How can a small helical protein grip a surface built mostly of β-strands, where aromatic and aliphatic side chains lie among hydroxyls and charges? It has to cover the oily groups while leaving the polar ones a partner or access to water. That is the problem posed by this site on the chloroplast ATP synthase epsilon chain of Bigelowiella natans.

Target: MKLKVKIAIPGKVVWENEVDEVNIQTTTGKIGILPNHAPIIATVETSVLRMKSDESQNPILMVISDGYLSLEKNSIFIATDRCILEDNINASKLEEDYKTALERYNNAEKPGKKYIANKALKRINACYEILSYRNND

Starting minibinder, 69 residues: MDKQDKKQIRKAALMAVNQLKAAGEFTEENIARLLSFFADVFEDEELKDPNKTPKEIFKELEEEFKDDQ

A model of the two together, with the target as the first chain:
């Protein structure tokens, strides 16, 4: 029995496959989902999404932004603004992006601009988390 | 994109609006923003029908899923 996962951004399904386990950060904490889990609707946070298949020792890692998760009958939909697949993480550019986002965060005088800058910092930190995980693997 | 997927998505939208309601954030603006996000992500134009208010769309979702109580 497997979980059917679809990850979508506005106008596009960006990832779709079957997995044995999903680990995701929600507004109320990290949750781990196995097949036959009770139905869930949750607000997800900008963080690392981790998924596992019993056929591989290497987890599937990606960065998702804020959004929603729906689980019903082993079918998981994740709706998010942005998804960064591991293969698309540009390590050489990440340091520059961090400095830019930090400057915007520190210089933001309005709550909305500060929120946007902080969300970018969370995405960048999640990218670093994936790179750090792979270096220790 | 198939019929079952659309049904699950619309149920998720309903439950997300119910969370807004429980949090005391049940306003046309907040419902519209939430439903527009679901509509845009999953290309469900009925969730942002310009001929209906966001609360009317919410009521239709409640009716659609009334037997799932």

Every structure here, and every gain, loss or tie, is computed rather than measured. Each design makes swaps in the running best, which at first is the starting binder.

Where does Asp40Glu/Val41Ile/Thr53Asp stand relative to the running best in binding the target?

Result: Far behind, by prediction. Before the swaps, binder Val41 in helix 2 nestles against target Ala8, Ile9, Pro10 and Ala79, and binder Asp40 shares a backbone hydrogen bond with target Gly11. Binder Thr53, in a loop, has no lasting contact. The variant cannot be placed reliably on the target, so crowding by the larger isoleucine is only a possibility.

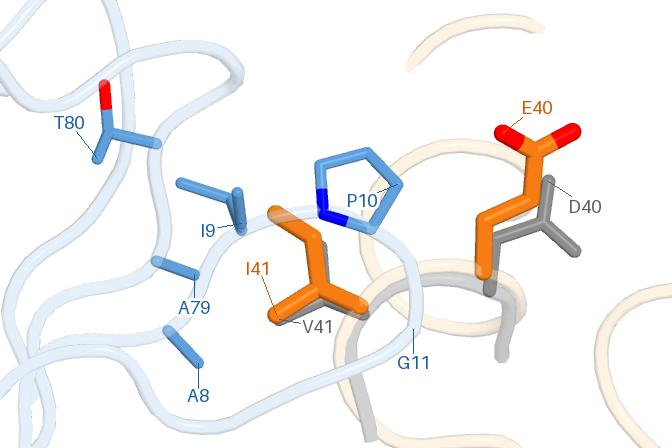
Val41Ile and Asp40Glu near target Ala8, Pro10, Gly11 and Ala79, with old side chains gray, new ones orange and target residues blue. These views use one predicted model apiece and draw its polar contacts as dashes; only those that persist from model to model count as bonds in the text.

True or false: Gln19Ser/Leu34Ile/Val41Leu would boost affinity for the target?

Result: False; predicted affinity goes down. Binder Gln19 in helix 1 originally hydrogen-bonds to the backbone of target Ile41, while binder Leu34 in helix 2 rests on target Tyr68. Serine may fall short, and the reshaped aliphatic side chains may fit less well, but the new arrangement is too uncertain to tell.

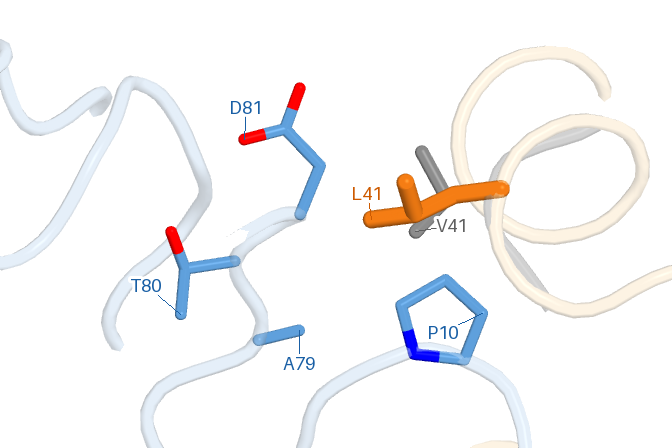
Val41Leu near target Pro10, Ala79, Thr80 and Asp81, with the old binder laid onto the new pose.

Would you expect Ile9Phe/Phe38Trp/Glu43Gln to destabilise the complex?

Result: Yes, it is predicted to be less stable. In the running best, binder Ile9, Phe38 and Glu43 meet target Phe77, Tyr68 and Gly11, respectively. Larger rings on both helices may be hard to accommodate, though no trustworthy placement emerges to confirm this.

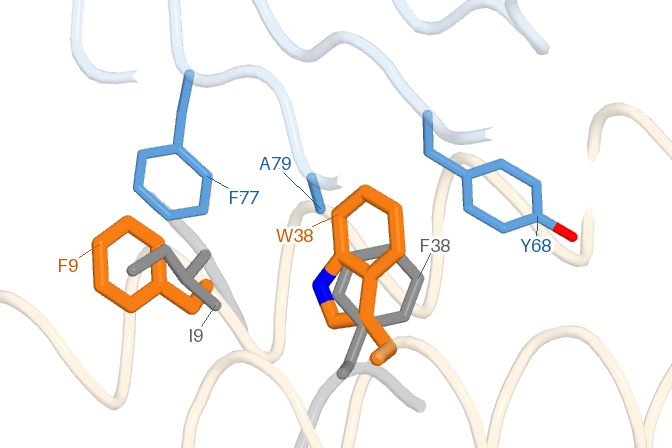
Phe38Trp and Ile9Phe beside target Tyr68, Phe77 and Ala79.

Quick sanity check on Glu43Gly: gain, loss, or wash?

Result: A predicted loss. Binder Glu43 lies against target Gly11 from the loop after helix 2, and with glycine there the binder's position becomes uncertain. Losing the side chain may both remove that contact and loosen the loop.

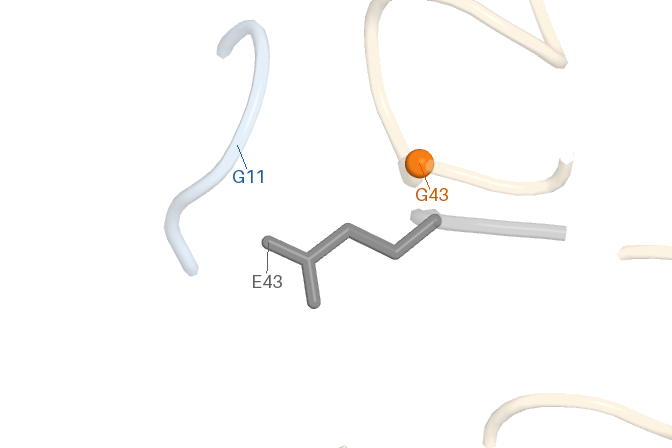
Glu43Gly beside target Gly11.

Is Met15Tyr likely to be harmful to binding?

Result: No, a large benefit is predicted, and this becomes the running best. From helix 1, binder Met15 reaches only target Ile41, whereas tyrosine also covers target Ala42 and Tyr68. A broad, rigid ring probably suits this patch better than a flexible chain. Elsewhere, binder Phe37 gains contact with target Pro10 and Asp81, although binder Asp5 loses its salt bridge to target Lys6.

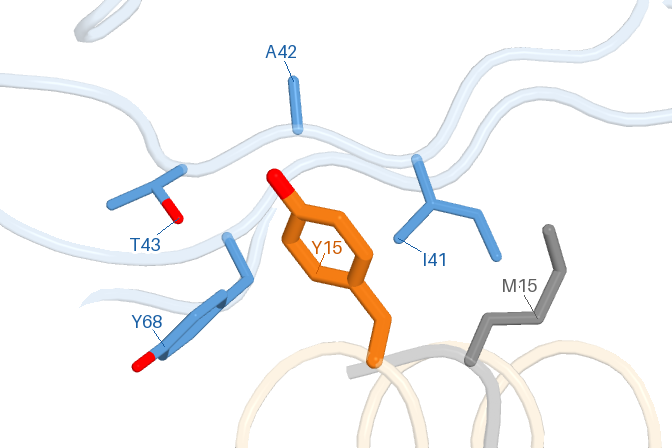
Met15Tyr among target Ile41, Ala42, Thr43 and Tyr68.

In what direction, if any, would Gln8Tyr/Tyr15Ile/Ala16Phe move binding?

Result: Sharply downward, by prediction. These helix 1 swaps remove the binder's Gln8, which hydrogen-bonds to target Ser70 and Ser75, and its Tyr15 ring. They also add bulk where binder Ala16 already meets target Tyr68. Any of these could hurt, and without a dependable model of the complex the cause stays open.

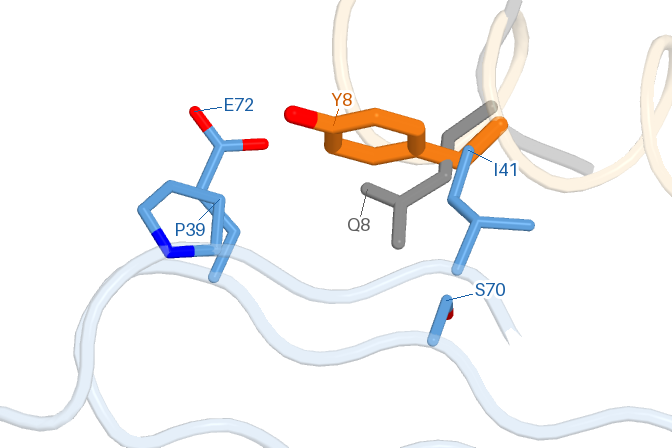
Gln8Tyr near target Pro39, Ile41, Ser70 and Glu72, with the old binder laid onto the new pose.

Where does Tyr15Lys/Gln19Glu/Leu34Lys stand relative to the running best?

Result: Far behind in predicted binding. Binder Lys15 touches target Ile41, Ala42 and Thr43 but lets go of Tyr68. At binder position 34, packing against that same tyrosine gives way to a hydrogen bond. Binder Glu19 hydrogen-bonds to target Thr43, which glutamine only grazes, while binder Gln8 and Phe42 come off target Phe77. The new polar bonds apparently fail to repay the lost cover over the target's rings.

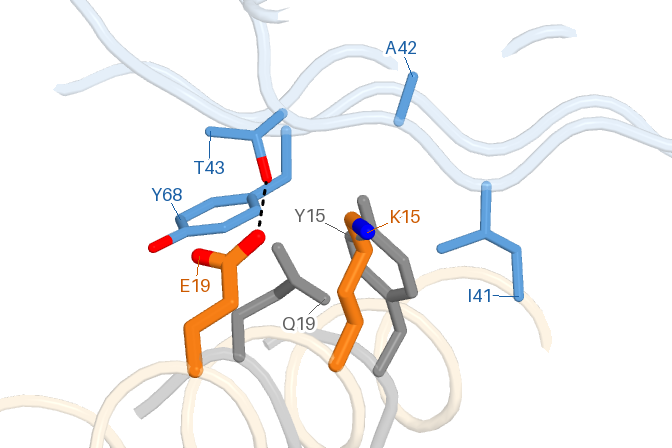
Tyr15Lys and Gln19Glu near target Ile41, Ala42, Thr43 and Tyr68.

True or false: Ile9Val/Ala16Ser/Phe42Ile would boost affinity?

Result: False; computed affinity drops steeply. Binder Val9 still meets target Phe77, and binder Ser16 still meets target Tyr68. Binder Phe42, at the end of helix 2, covers target Phe77 and Ala79, but isoleucine only brushes Phe77. Binder Tyr15 also loses target Tyr68, and binder Gln8 loses a hydrogen bond to target Ser70. A hydroxyl may be unwelcome in the alanine's place, though this design does not isolate it.

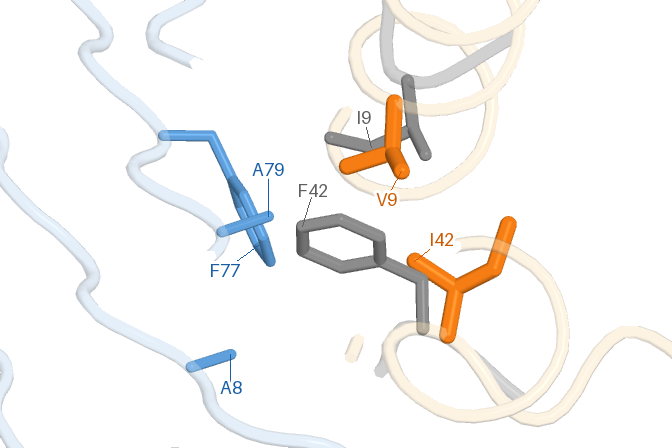
Phe42Ile and Ile9Val near target Ala8, Phe77 and Ala79.

Would you expect Lys7Arg/Ile9Gly/Phe42Ile to destabilise the complex?

Result: No, it is predicted to be stabilised, and these swaps are carried forward. Binder Lys7 in helix 1 has no steady partner, while arginine forms a salt bridge with target Glu72. Binder Gly9 nearly gives up target Phe77, but binder Ile42 and Met1 lie against that ring, and binder Asp5 regains its bridge to target Lys6. The charge pairs may explain the gain. Since Phe42Ile also appears in the preceding design, the accompanying swaps seem to make the difference.

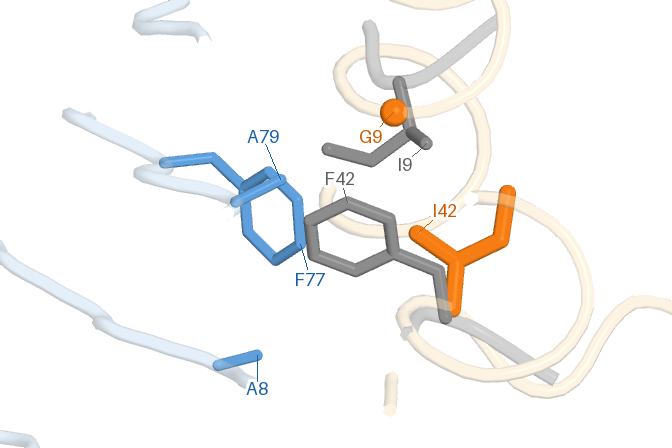
Phe42Ile and Ile9Gly near target Ala8, Phe77 and Ala79.

Quick check on Tyr15Phe/Gln19Glu/Thr27Asp: gain, loss, or wash?

Result: A predicted gain, giving a new running best. Binder Phe15 keeps the tyrosine's contacts and adds target Thr43. Binder Gln19 by now hydrogen-bonds to that threonine, and glutamate does likewise, perhaps more strongly as a charged acceptor. Binder loop position 27 makes no steady contact either way. No single swap can take the credit.

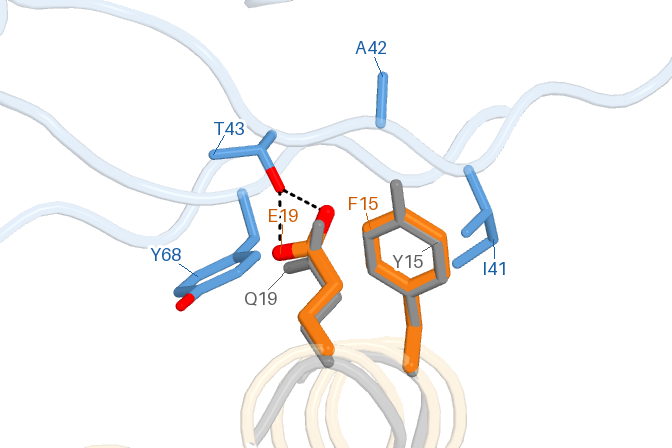
Tyr15Phe and Gln19Glu near target Ile41, Ala42, Thr43 and Tyr68.

Is Phe15Tyr likely to be harmful to binding?

Result: No, it is predicted to be roughly neutral, and phenylalanine stays. Either ring covers target Ile41, Ala42 and Tyr68, though tyrosine gives up target Thr43. The hydroxyl seems to matter little, which suggests that the preceding gain owes more to Gln19Glu, Thr27Asp or both.

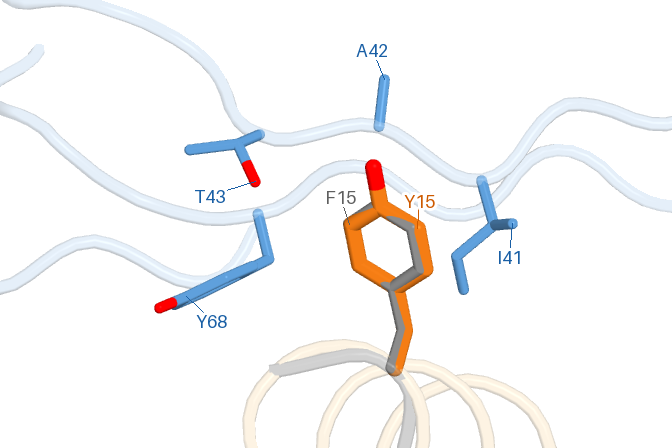
Phe15Tyr among target Ile41, Ala42, Thr43 and Tyr68.

In what direction, if any, would Lys3Glu/Ala22Glu/Leu34Lys move binding?

Result: Modelled binding stays about put, and the swaps are not kept. Binder positions 3 and 22 in helix 1 have no lasting contact before or after. Binder Lys34 lies against target Tyr68, as leucine does, and adds a hydrogen bond to it. Its methylenes can apparently stand in for leucine here, so the earlier fall with Tyr15Lys/Gln19Glu/Leu34Lys more plausibly reflects losing the binder's ring.

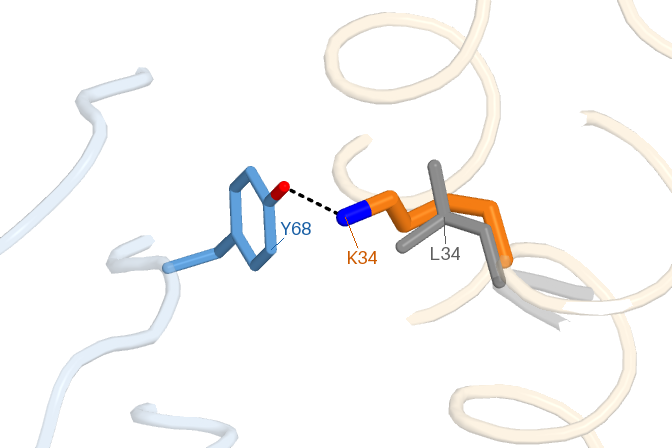
Leu34Lys beside target Tyr68.

Where does Met1Trp/Gln4Ser/Asp5Glu stand relative to the running best?

Result: Behind in predicted binding. At the binder's N-terminus, methionine touches target Phe77, and tryptophan spreads onto target Lys6, Ala8 and Val13 as well. Binder Ser4 loses glutamine's faint touch on target Glu72. Binder Glu5 keeps the bridge to target Lys6 but comes close to the like charge of target Glu16. That repulsion, plus the lost bridge from binder Arg7 to target Glu72, may outweigh the added packing.

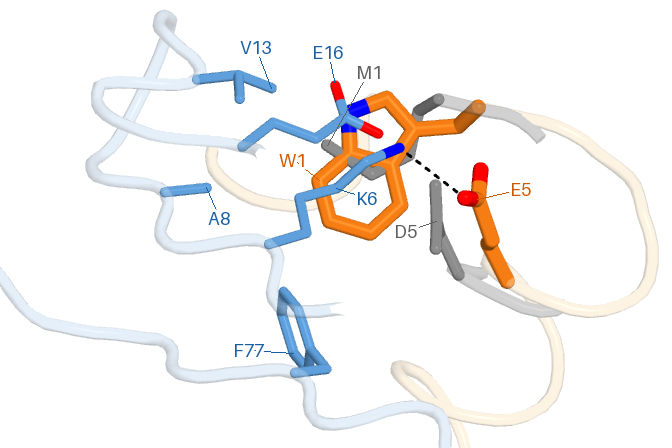
Met1Trp and Asp5Glu near target Lys6, Val13, Glu16 and Phe77.

True or false: Asp5Glu/Ala12Leu/Asp40Glu would boost affinity?

Result: False; expected affinity falls. Binder Ala12 in helix 1 hardly reaches the target, whereas leucine meets target Tyr68, Leu69, Ser70 and Phe77. Binder Glu40 preserves aspartate's contacts with target Pro10 and Gly11. However, binder Glu5 again approaches target Glu16, and binder Glu19 loses its hydrogen bond to target Thr43. Repulsion, or a helix nudged aside by leucine, could be responsible.

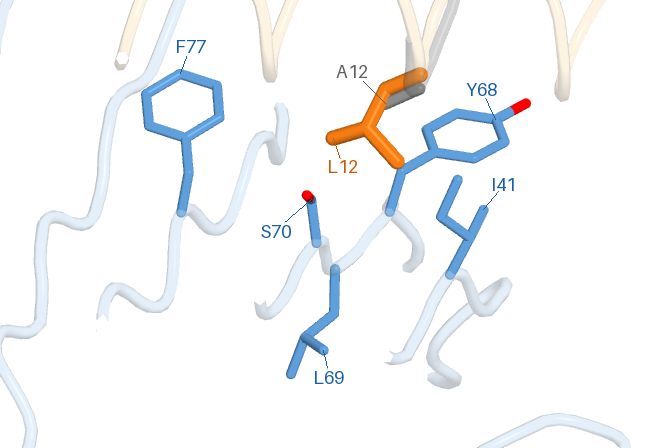
Ala12Leu near target Tyr68, Leu69, Ser70 and Phe77.

The best design overall is the starting binder with Lys7Arg/Ile9Gly/Met15Phe/Gln19Glu/Thr27Asp/Phe42Ile. It is predicted to bind far better than the start, and its interface is modelled with confidence.

Final sequence: MDKQDKRQGRKAALFAVNELKAAGEFDEENIARLLSFFADVIEDEELKDPNKTPKEIFKELEEEFKDDQ

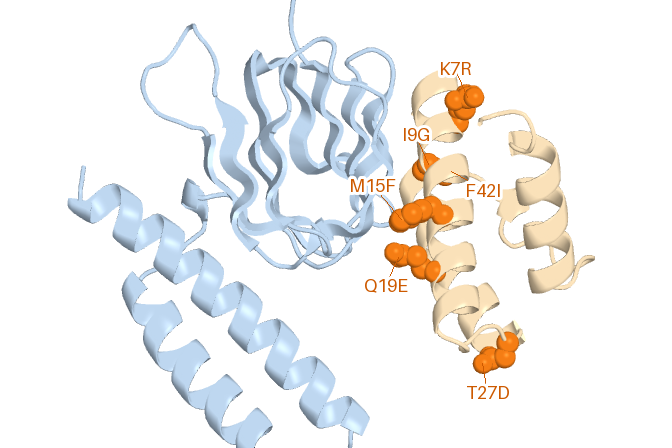
The whole final complex, with the target pale blue, the binder pale orange and side chains that differ from the start as orange spheres.

The predictions most clearly favor an aromatic ring, phenylalanine or tyrosine, at binder position 15, spanning target Ile41, Ala42 and Tyr68. In the best design, the binder's small Ala16 and hydrophobic Leu34 and Phe38 also surround target Tyr68, with lysine apparently tolerated at 34. Binder Phe37 and Val41 cover the patch around target Pro10 and Ala79, and binder Met1 and Ile42 meet target Phe77.

Around this core, the favored design matches polar partners: binder Asp5 with target Lys6, binder Arg7 with target Glu72, binder Gln8 with target Ser70 and Ser75, binder Glu19 with target Thr43, and the backbone of binder Asp40 with target Gly11.

In the binder, the predictions argue against glycine at 43. Less certainly, because these swaps come in groups, they disfavor losing the ring at 15, lengthening Asp5 or Asp40 to glutamate, and enlarging Ala16 or Val41. Extra packing alone does not ensure better predicted binding, so check that added bulk leaves the polar pairs intact.